# Side-chain requirements of a minibinder against a DUF5329 protein

The target is a DUF5329 domain-containing protein from Pseudomonadota.

Target sequence: MPHRQNPWAQALAAACLLLSLAAGAQTGSSANTTTTTTEREIQSLFKALQQSGCEFARNGQWYSASEASAHLQRKYSYLQKRALAPTAEDFIARAASQSSMSGKPYLVRCPGQPETHSQRWFEAQLAKTRAAR

Starting minibinder sequence: MKEIIRRIFAFEKETGIKLELLKAFLIRLEELGINTKDAMKKEFRKFHDENPKEITKVLDNIGKLEELMEEIISQFDEDEPWREFMEELFYMF

Folding the sequences together gives this model.
């Protein structure tokens, strides 16, 4: 008998999550509105990041805005597959704030501004997006 | 698994960066027959807790490691446990 953990449990869990998301997406405009609103907010965060001219640090290294965007898009894709970013706040907290490996917060530095935490920067961008709506 | 280890060796030869603990960890997974994402994650947490200084050394080269991991991930189908594990490991950075 193979010593694999039960891949059927993983498949069943993924299927249940997908069915729940599909059912939510199919059940009404409220579910569609929530999903669309969150997706628009997260896309606005990526656009703000890509247009920022800021540099972003993780695990002791500084990256351009485009490199940071690619990194966070991969983290967002990971969270989406697992229904772990139902809101923009969840995305910021789980993907854009700190490394789970090192425990260190992500940092941002922008021209003419002091260095700050990435979480704070993204929360400010989200607030701007919501105020304009 | 053996393809992942071969890519790590090629990376080390090309860059001069040594990933000794990552190689040892992946070899351990192969030797124990661990091939599901949850089992790999459990074993990685133990390995990380036992080797905090050595994990920090790996993180000092994180940008090159991330390039390697992205290349490795792209070589495997979405349903392979190794791809799922590498994606979760990458998420932790």
């Amino acid at each position: 008998m193979p010593h694999r953990q039960n891949p059927w449990a993983q498949a069943l869990a993924a299927a249940c999550l997908l069915l729940s998301l599909a059912a939510g997406a199919q059940t009404g405009s409220s579910a569609n509105t929530t999903t669309t609103t969150t997706e628009r907010e997260i896309q606005s965060l990526f656009k703000a990041l890509q247009q920022s001219g800021c540099e972003f640090a993780r695990n002791g290294q500084w990256y351009s805005a485009s490199e940071a965007s690619a990194h966070l898009q991969r983290k967002y894709s990971y969270l989406q597959k697992r229904a772990l970013a139902p809101t923009a706040e969840d995305f910021i907290a789980r993907a854009a704030s700190q490394s789970s490996m090192s425990g260190k917060p992500y940092l941002v530095r922008c021209p003419g501004q002091p260095e700050t935490h990435s979480q704070r920067w993204f929360e400010a961008q989200l607030a701007k997006t919501r105020a304009a709506r | 698994m053996k393809e992942i280890i071969r890519r790590i060796f090629a990376f080390e030869k090309e860059t001069g960066i040594k990933l000794e603990l990552l190689k040892a960890f992946l070899i351990r997974l192969e030797e124990l027959g661990i091939n599901t994402k949850d089992a790999m994650k459990k074993e990685f947490r133990k390995f990380h807790d036992e080797n905090p200084k050595e994990i920090t050394k790996v993180l000092d080269n994180i940008g090159k490691l991330e390039e390697l991991m992205e290349e490795i991930i792209s070589q495997f189908d979405e349903d392979e446990p190794w791809r799922e594990f590498m994606e979760e490991l990458f998420y932790m950075f």

All structures and effects on binding described here are computational predictions, not measurements.

## The binder's C-terminus and acidic contacts

The first variant carries Y91H. In helix 5 of the starting binder, Tyr91 lies against the target's Lys75, Tyr78 and Leu79, and forms hydrogen bonds involving Lys75 and the Arg94 backbone. Predicted affinity is much lower, and the complex cannot be modelled reliably. The smaller, more polar histidine probably cannot fill the space that tyrosine occupies.

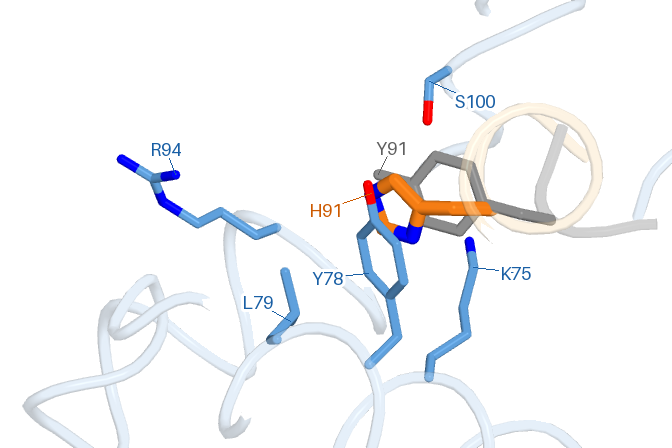
Y91H beside target Lys75, Tyr78, Leu79 and Arg94, with the old side chain gray, the new one orange and target residues blue. Here and below, any dashes link polar atoms that lie close in one sampled model; the text follows the consensus of the predictions, so the two can differ.

E66Y and E78Q replace binder glutamates that form salt bridges with the target's Arg58 and Lys81, respectively. This variant ranks lower, and its placement on the target is uncertain. Losing negative charge opposite basic residues is a plausible cause, though the substitutions cannot be judged separately.

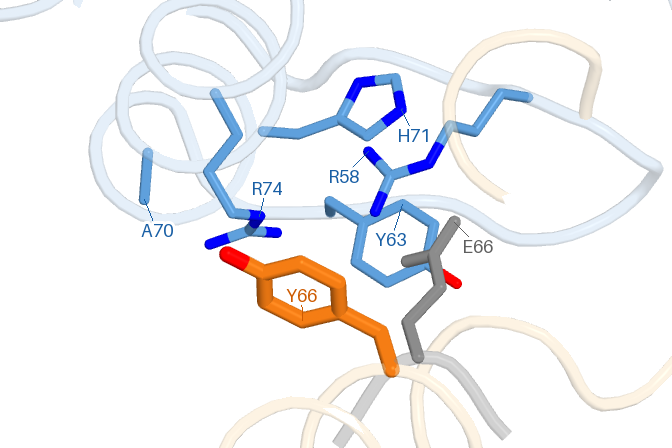
E66Y near target Arg58, Tyr63 and Arg74.

F44I, F90L and F93L exchange binder phenylalanines for aliphatic residues. Phe44 and the terminal Phe93 contact the target's Met101, while Phe90 rests against its His71 and Arg74. The variant is predicted to bind worse, with no dependable binding geometry. Smaller side chains may leave gaps, but no single position can be blamed.

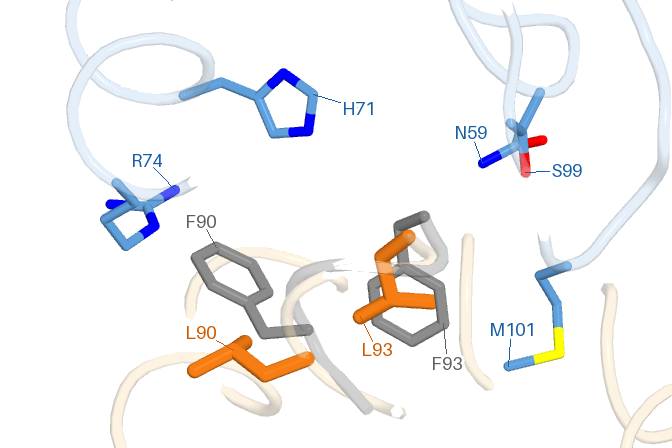
F93L and F90L near target Asn59, His71, Arg74 and Met101.

## The target's N-terminal segment and Met101 loop

The next variant combines K23Y in binder helix 2 with H48K in helix 3. Lys23 has no persistent target contact, and His48 only grazes the target's Met101. Predicted affinity is much higher, and this variant becomes the parent sequence. The binder sits differently, with Tyr23 against the target's Asn6, Pro7 and Trp8 and hydrogen-bonded to its Gln5 backbone; Lys48 makes no lasting contact. An aromatic ring suits proline and tryptophan surfaces, so Tyr23 is the likelier contributor, although the pair is tested only together.

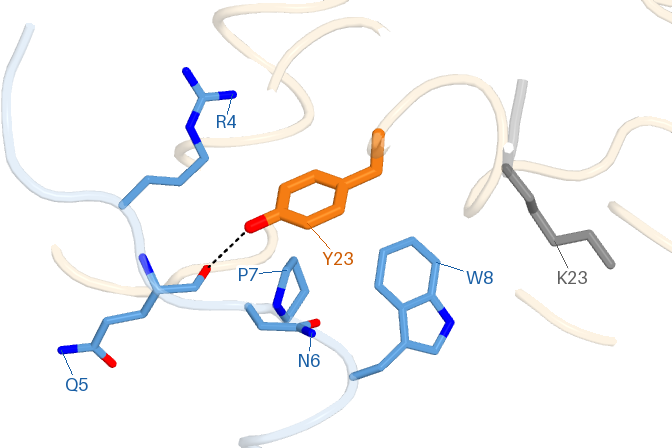
K23Y beside target Gln5, Asn6, Pro7 and Trp8.

Y23F and Y91F remove the hydroxyls of the binder tyrosines that hydrogen-bond to the target backbone at Gln5 and Arg94. The variant ranks below the parent sequence. Phe23 loses steady contact, while Phe91 stays against the target's Lys75, Tyr78 and Leu79 but releases Arg94. Either hydroxyl, or both, may help to position its ring.

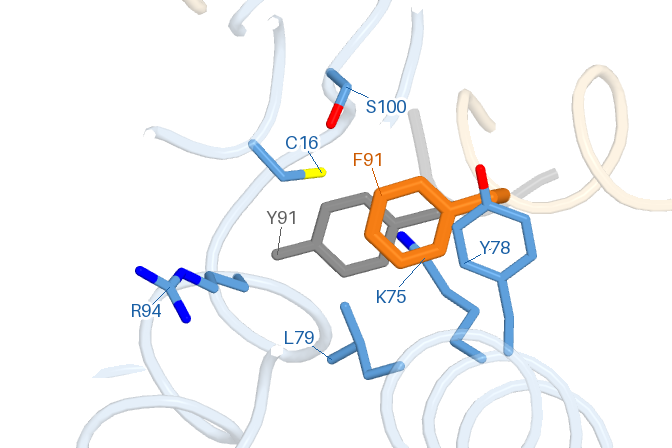
Y91F among target Lys75, Tyr78, Leu79 and Arg94.

M40Y and P81E alter the binder's Met40, which touches target Met101, and Pro81, which has no regular partner. Predicted affinity falls. The binder shifts so that Tyr40 meets target Ser100 and Glu81 meets target Leu12, while binder Trp82 leaves target Pro7. A carboxylate is a poor match for leucine, which may contribute.

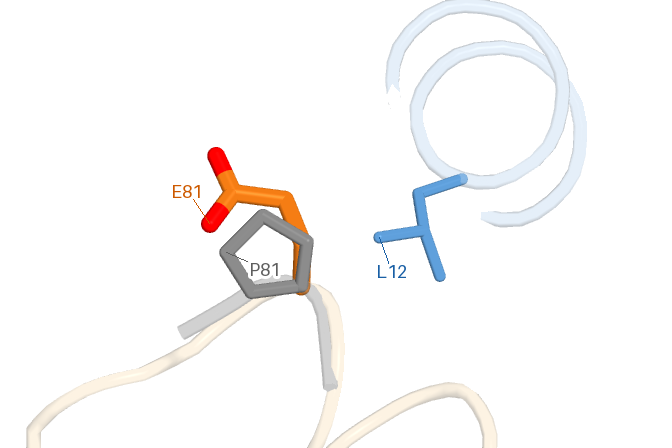
P81E beside target Leu12.

K37R and M92R introduce arginines into the binder. Lys37 only brushes the target's Ala93 and Gln98, whereas Met92 lies along its Ser100 and Met101, pairing with them backbone to backbone. The variant is predicted to bind much worse. Arg37 gains hydrogen bonds to the target backbone at Ala93 and Arg94, but Arg92 moves to target Tyr78 and Arg94, abandoning the loop. The new polar contacts apparently do not compensate for the lost pairing.

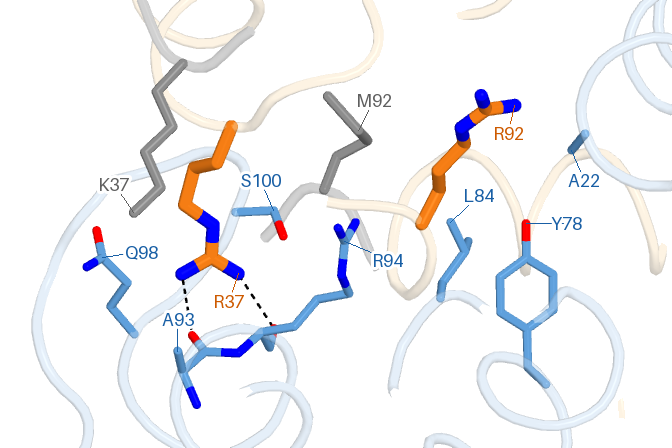
M92R and K37R near target Tyr78, Ala93, Arg94 and Gln98.

F44E places a charge in binder helix 3, where Phe44 covers the target's Met101 and Ser102. It ranks far lower. The binder moves, and Glu44 finds no stable partner, consistent with a need for a large nonpolar group beside the methionine.

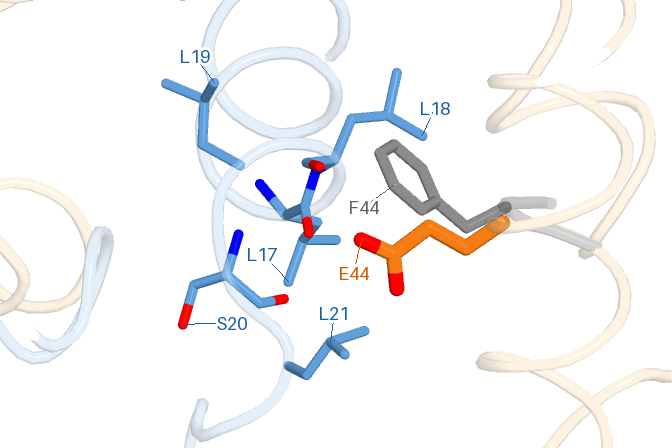
F44E with target residues Leu17 to Leu21.

M40R, I62T and F90L are applied together. The binder's Met40 contacts target Met101, Ile62 contacts target Asn59 and Gln61, and Phe90 spans target His71, Arg74 and Lys75. This combination ranks higher and is carried forward as the parent sequence. Thr62 stays beside Asn59 and hydrogen-bonds to Gln61, Leu90 retains Arg74, and Arg40 only skims target Tyr78. The binder also shifts, bringing its Val58 and Leu59 onto Met101. A better polar match at position 62 and this repacking may both help, but neither is isolated. The earlier variant containing F90L may therefore have suffered from its other substitutions.

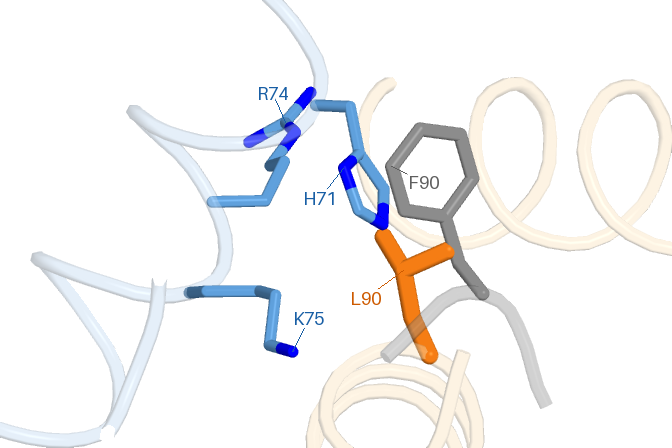
F90L beside target His71, Arg74 and Lys75.

## The interface rim and binder helix 4

K2G changes a binder helix 1 residue with no steady target contact, and E78D shortens a loop glutamate now only marginally in touch with target Lys81. Predicted affinity is lower. Gly2 remains unengaged and Asp78 stays marginal, so their contacts do not explain the result. The binder does shift, and its Trp82 loses target Leu12.

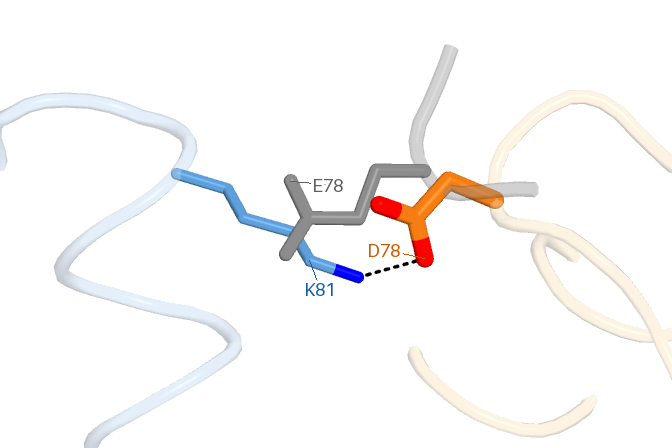
E78D near target Lys81.

I5E, E78W and P81M affect the binder's Ile5, which rests on target Leu12, and Glu78 and Pro81, which lightly touch target Lys81 and Cys16. The ranking drops sharply. None of the new side chains holds a target contact, and the binder's Val58 and Trp82 lose Met101 and Leu12 on the target. Charging a nonpolar position may be partly responsible, but the individual effects are unresolved.

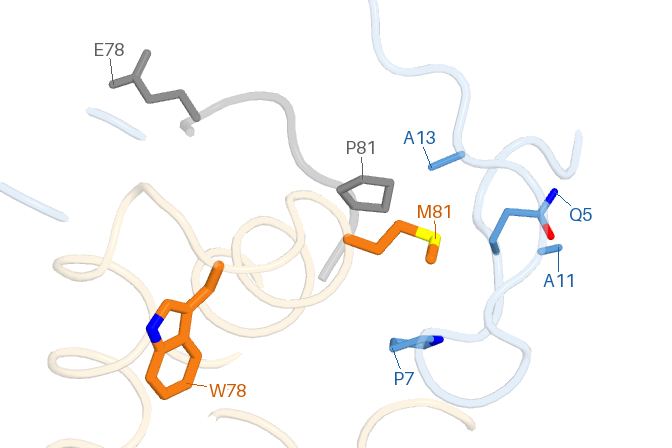
P81M and E78W near target Gln5, Pro7, Ala11 and Ala13.

L59H replaces the leucine in binder helix 4 that lies against the target's Met101 and Ser102. The variant is predicted to bind far worse. In the shifted complex, His59 scarcely reaches Met101. A flat, polar imidazole probably fits the methionine less well than a branched hydrocarbon does.

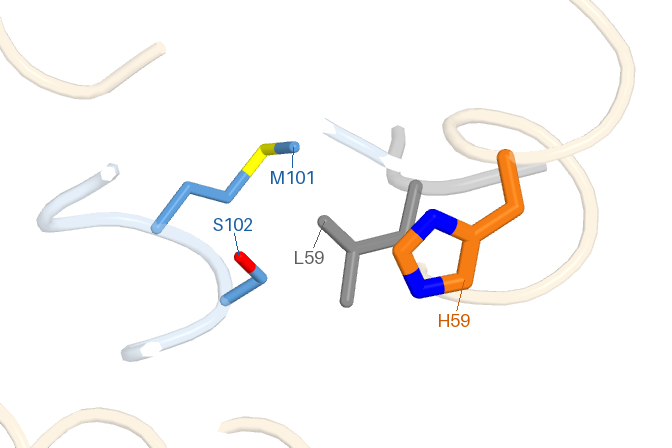
L59H beside target Met101 and Ser102.

Another variant joins I5E, Y23F and S74L. The binder's Ile5 contacts target Leu12, while Tyr23 and Ser74 make only glancing contact with target Ala15 and Arg74 in this parent sequence. Predicted affinity is much lower. Phe23 reaches target Trp8, but Glu5 and Leu74 have no steady partners, and the binder's Ile73 and Leu90 both lose target Arg74. That loss may matter, although it cannot be traced to one substitution.

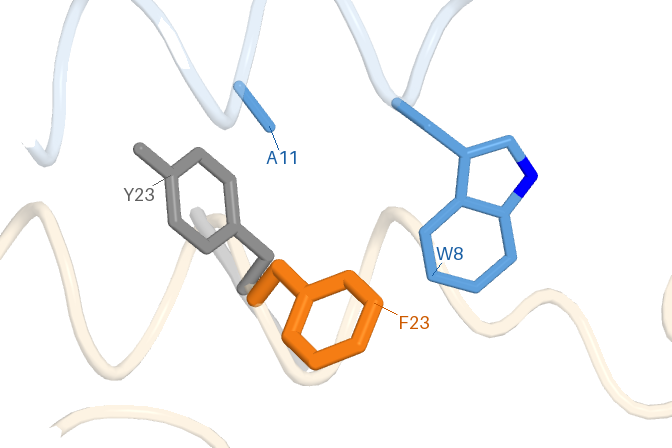
Y23F near target Trp8 and Ala11.

## The binder's terminal residue and helix 2

F85L and F93S remove aromatic rings from the binder. Phe85 has no persistent target contact, whereas Phe93 lies on target Met101 and hydrogen-bonds through its backbone to target Asn59 and Tyr106. The variant ranks far below the parent sequence. Leu85 remains unengaged; Ser93 forms backbone hydrogen bonds with target Asn59 and Ser99 but no longer covers Met101. Together with the earlier F93L variant, this suggests that the terminal ring matters, though neither tests it alone.

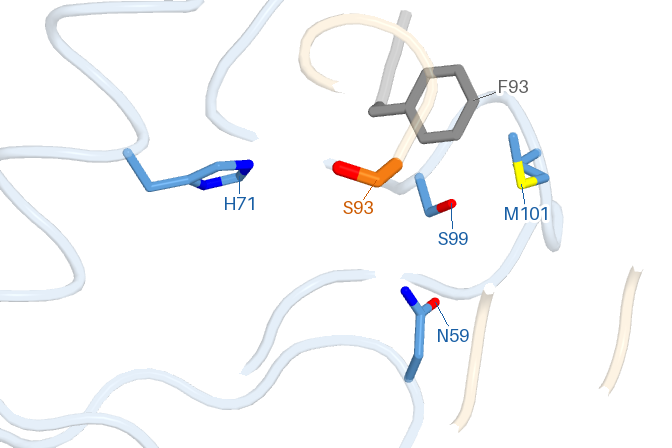
F93S near target Asn59, Ser99 and Met101.

Y23L alone replaces the binder tyrosine that currently just grazes target Ala15. It is predicted to bind worse. Leu23 makes no stable contact, and as the binder shifts, its Ile73 loses target Arg74 and its Met92 loses packing with target Met101. Tyrosine thus appears preferable here, although its slight contact in the parent model does not show why.

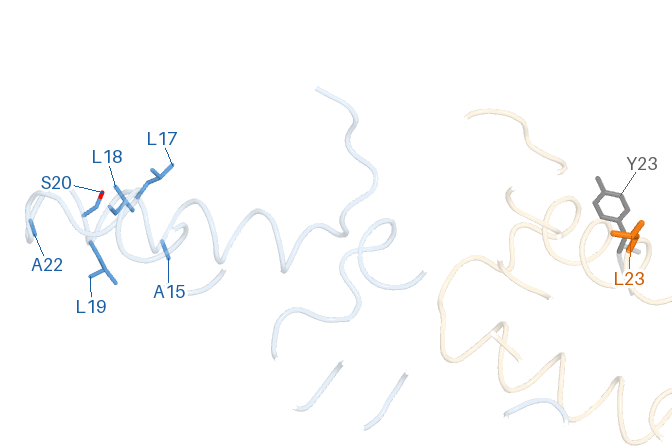
Y23L near target Ala15, Leu18 and Leu19.

V58P puts proline into binder helix 4, where Val58 touches target Met101. Predicted affinity falls steeply, and no reliable complex emerges. Proline lacks an amide hydrogen and restricts the backbone, so it may distort the helix that also presents Leu59.

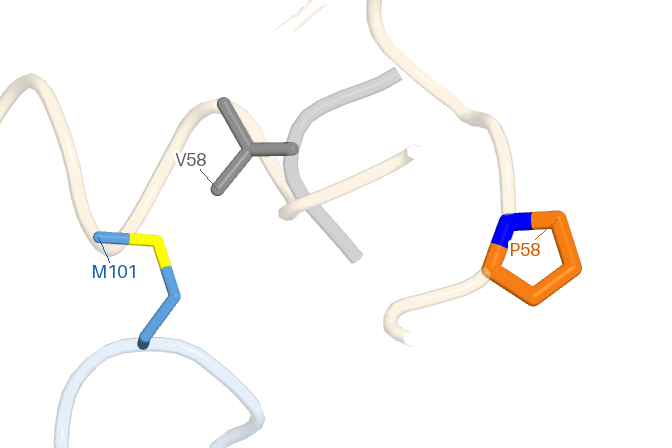
V58P beside target Met101.

I27Y enlarges a binder helix 2 residue that has only fleeting contact with the target's Leu18 and Leu19. The variant ranks higher and becomes the parent sequence. Tyr27 lies against target Arg4, whose guanidinium group is a suitable partner for an aromatic ring. With the accompanying shift, binder Tyr23 regains its hydrogen bond to the target's Gln5 backbone, Glu78 forms a salt bridge with target Lys81, and Glu80 hydrogen-bonds to target Gln10. The benefit therefore probably extends beyond the new ring.

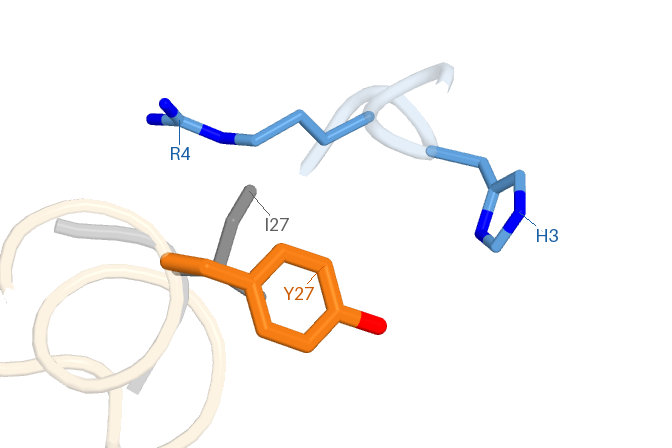
I27Y near target His3 and Arg4.

## Binder helix 5 and the preceding loop

E80R, E84W and Y91W introduce larger side chains into the binder. Glu80 hydrogen-bonds to target Gln10, Glu84 has no steady partner, and Tyr91 sits among target Lys75, Tyr78, Leu79 and Arg94. The variant is predicted to bind much worse, and its position on the target cannot be established. Tryptophan may fit the tyrosine site poorly, but the loss of acidic residues could also be responsible.

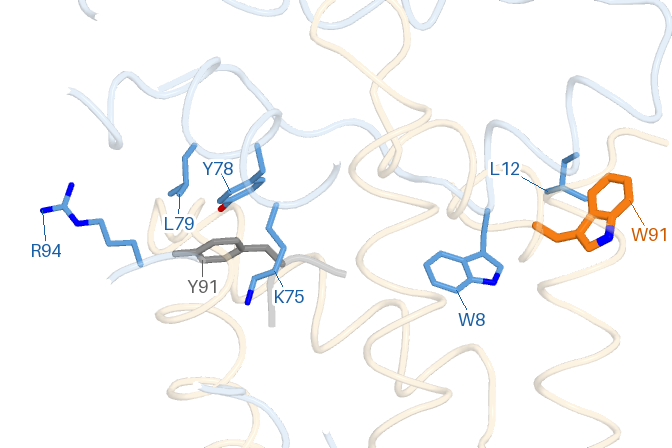
Y91W near target Lys75, Tyr78, Leu79 and Arg94.

L90V shortens the binder residue lying against target Arg74. It ranks far lower. Val90 still touches Arg74, and the salt bridge from binder Glu78 to target Lys81 disappears, which hardly accounts for so large an effect. Valine is β-branched and less favorable in helices than leucine or phenylalanine, so it may disturb the segment carrying binder residues 91 to 93.

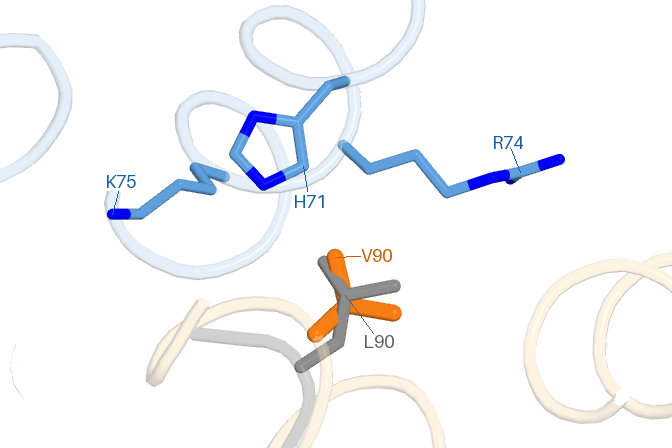
L90V beside target His71, Arg74 and Lys75.

## The resulting design

The best design is the I27Y variant, which also retains K23Y, M40R, H48K, I62T and F90L. It ranks far above the starting binder, and its interface is predicted with confidence.

Final sequence: MKEIIRRIFAFEKETGIKLELLYAFLYRLEELGINTKDARKKEFRKFKDENPKEITKVLDNTGKLEELMEEIISQFDEDEPWREFMEELLYMF

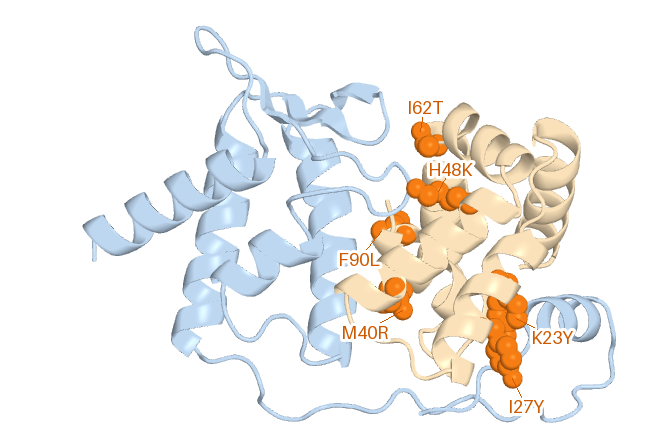
The final complex, with the target pale blue, the binder pale orange and side chains that differ from the start shown as orange spheres.

## What the target favors

The predictions favor nonpolar side chains around the target's Met101, supplied by the binder's Phe44, Val58, Leu59, Met92 and Phe93, with Met92 also pairing with the loop backbone. Tyrosine is preferred at binder position 91, where its ring meets target Lys75, Tyr78 and Leu79 and its hydroxyl reaches the Arg94 backbone. Leucine serves at position 90 against target Arg74, and threonine at position 62 is compatible with target Asn59 and Gln61.

The target's N-terminal segment favors tyrosines at binder positions 23 and 27, facing Arg4, Pro7 and Trp8, although its modelled placement varies between designs. Acidic binder residues complement the basic surface: Glu30 and Glu88 pair with target Arg4, Glu66 with Arg58, Glu70 with Arg74, and Glu78 and Glu87 with Lys81. None of these salt bridges is tested in isolation.

In the binder, the predictions argue most directly against glutamate at 44, proline at 58, histidine at 59 or 91, valine at 90 and leucine at 23. Combined substitutions suggest, less certainly, avoiding charge at 5 or 92, a smaller residue at 93, and removal of the interface glutamates.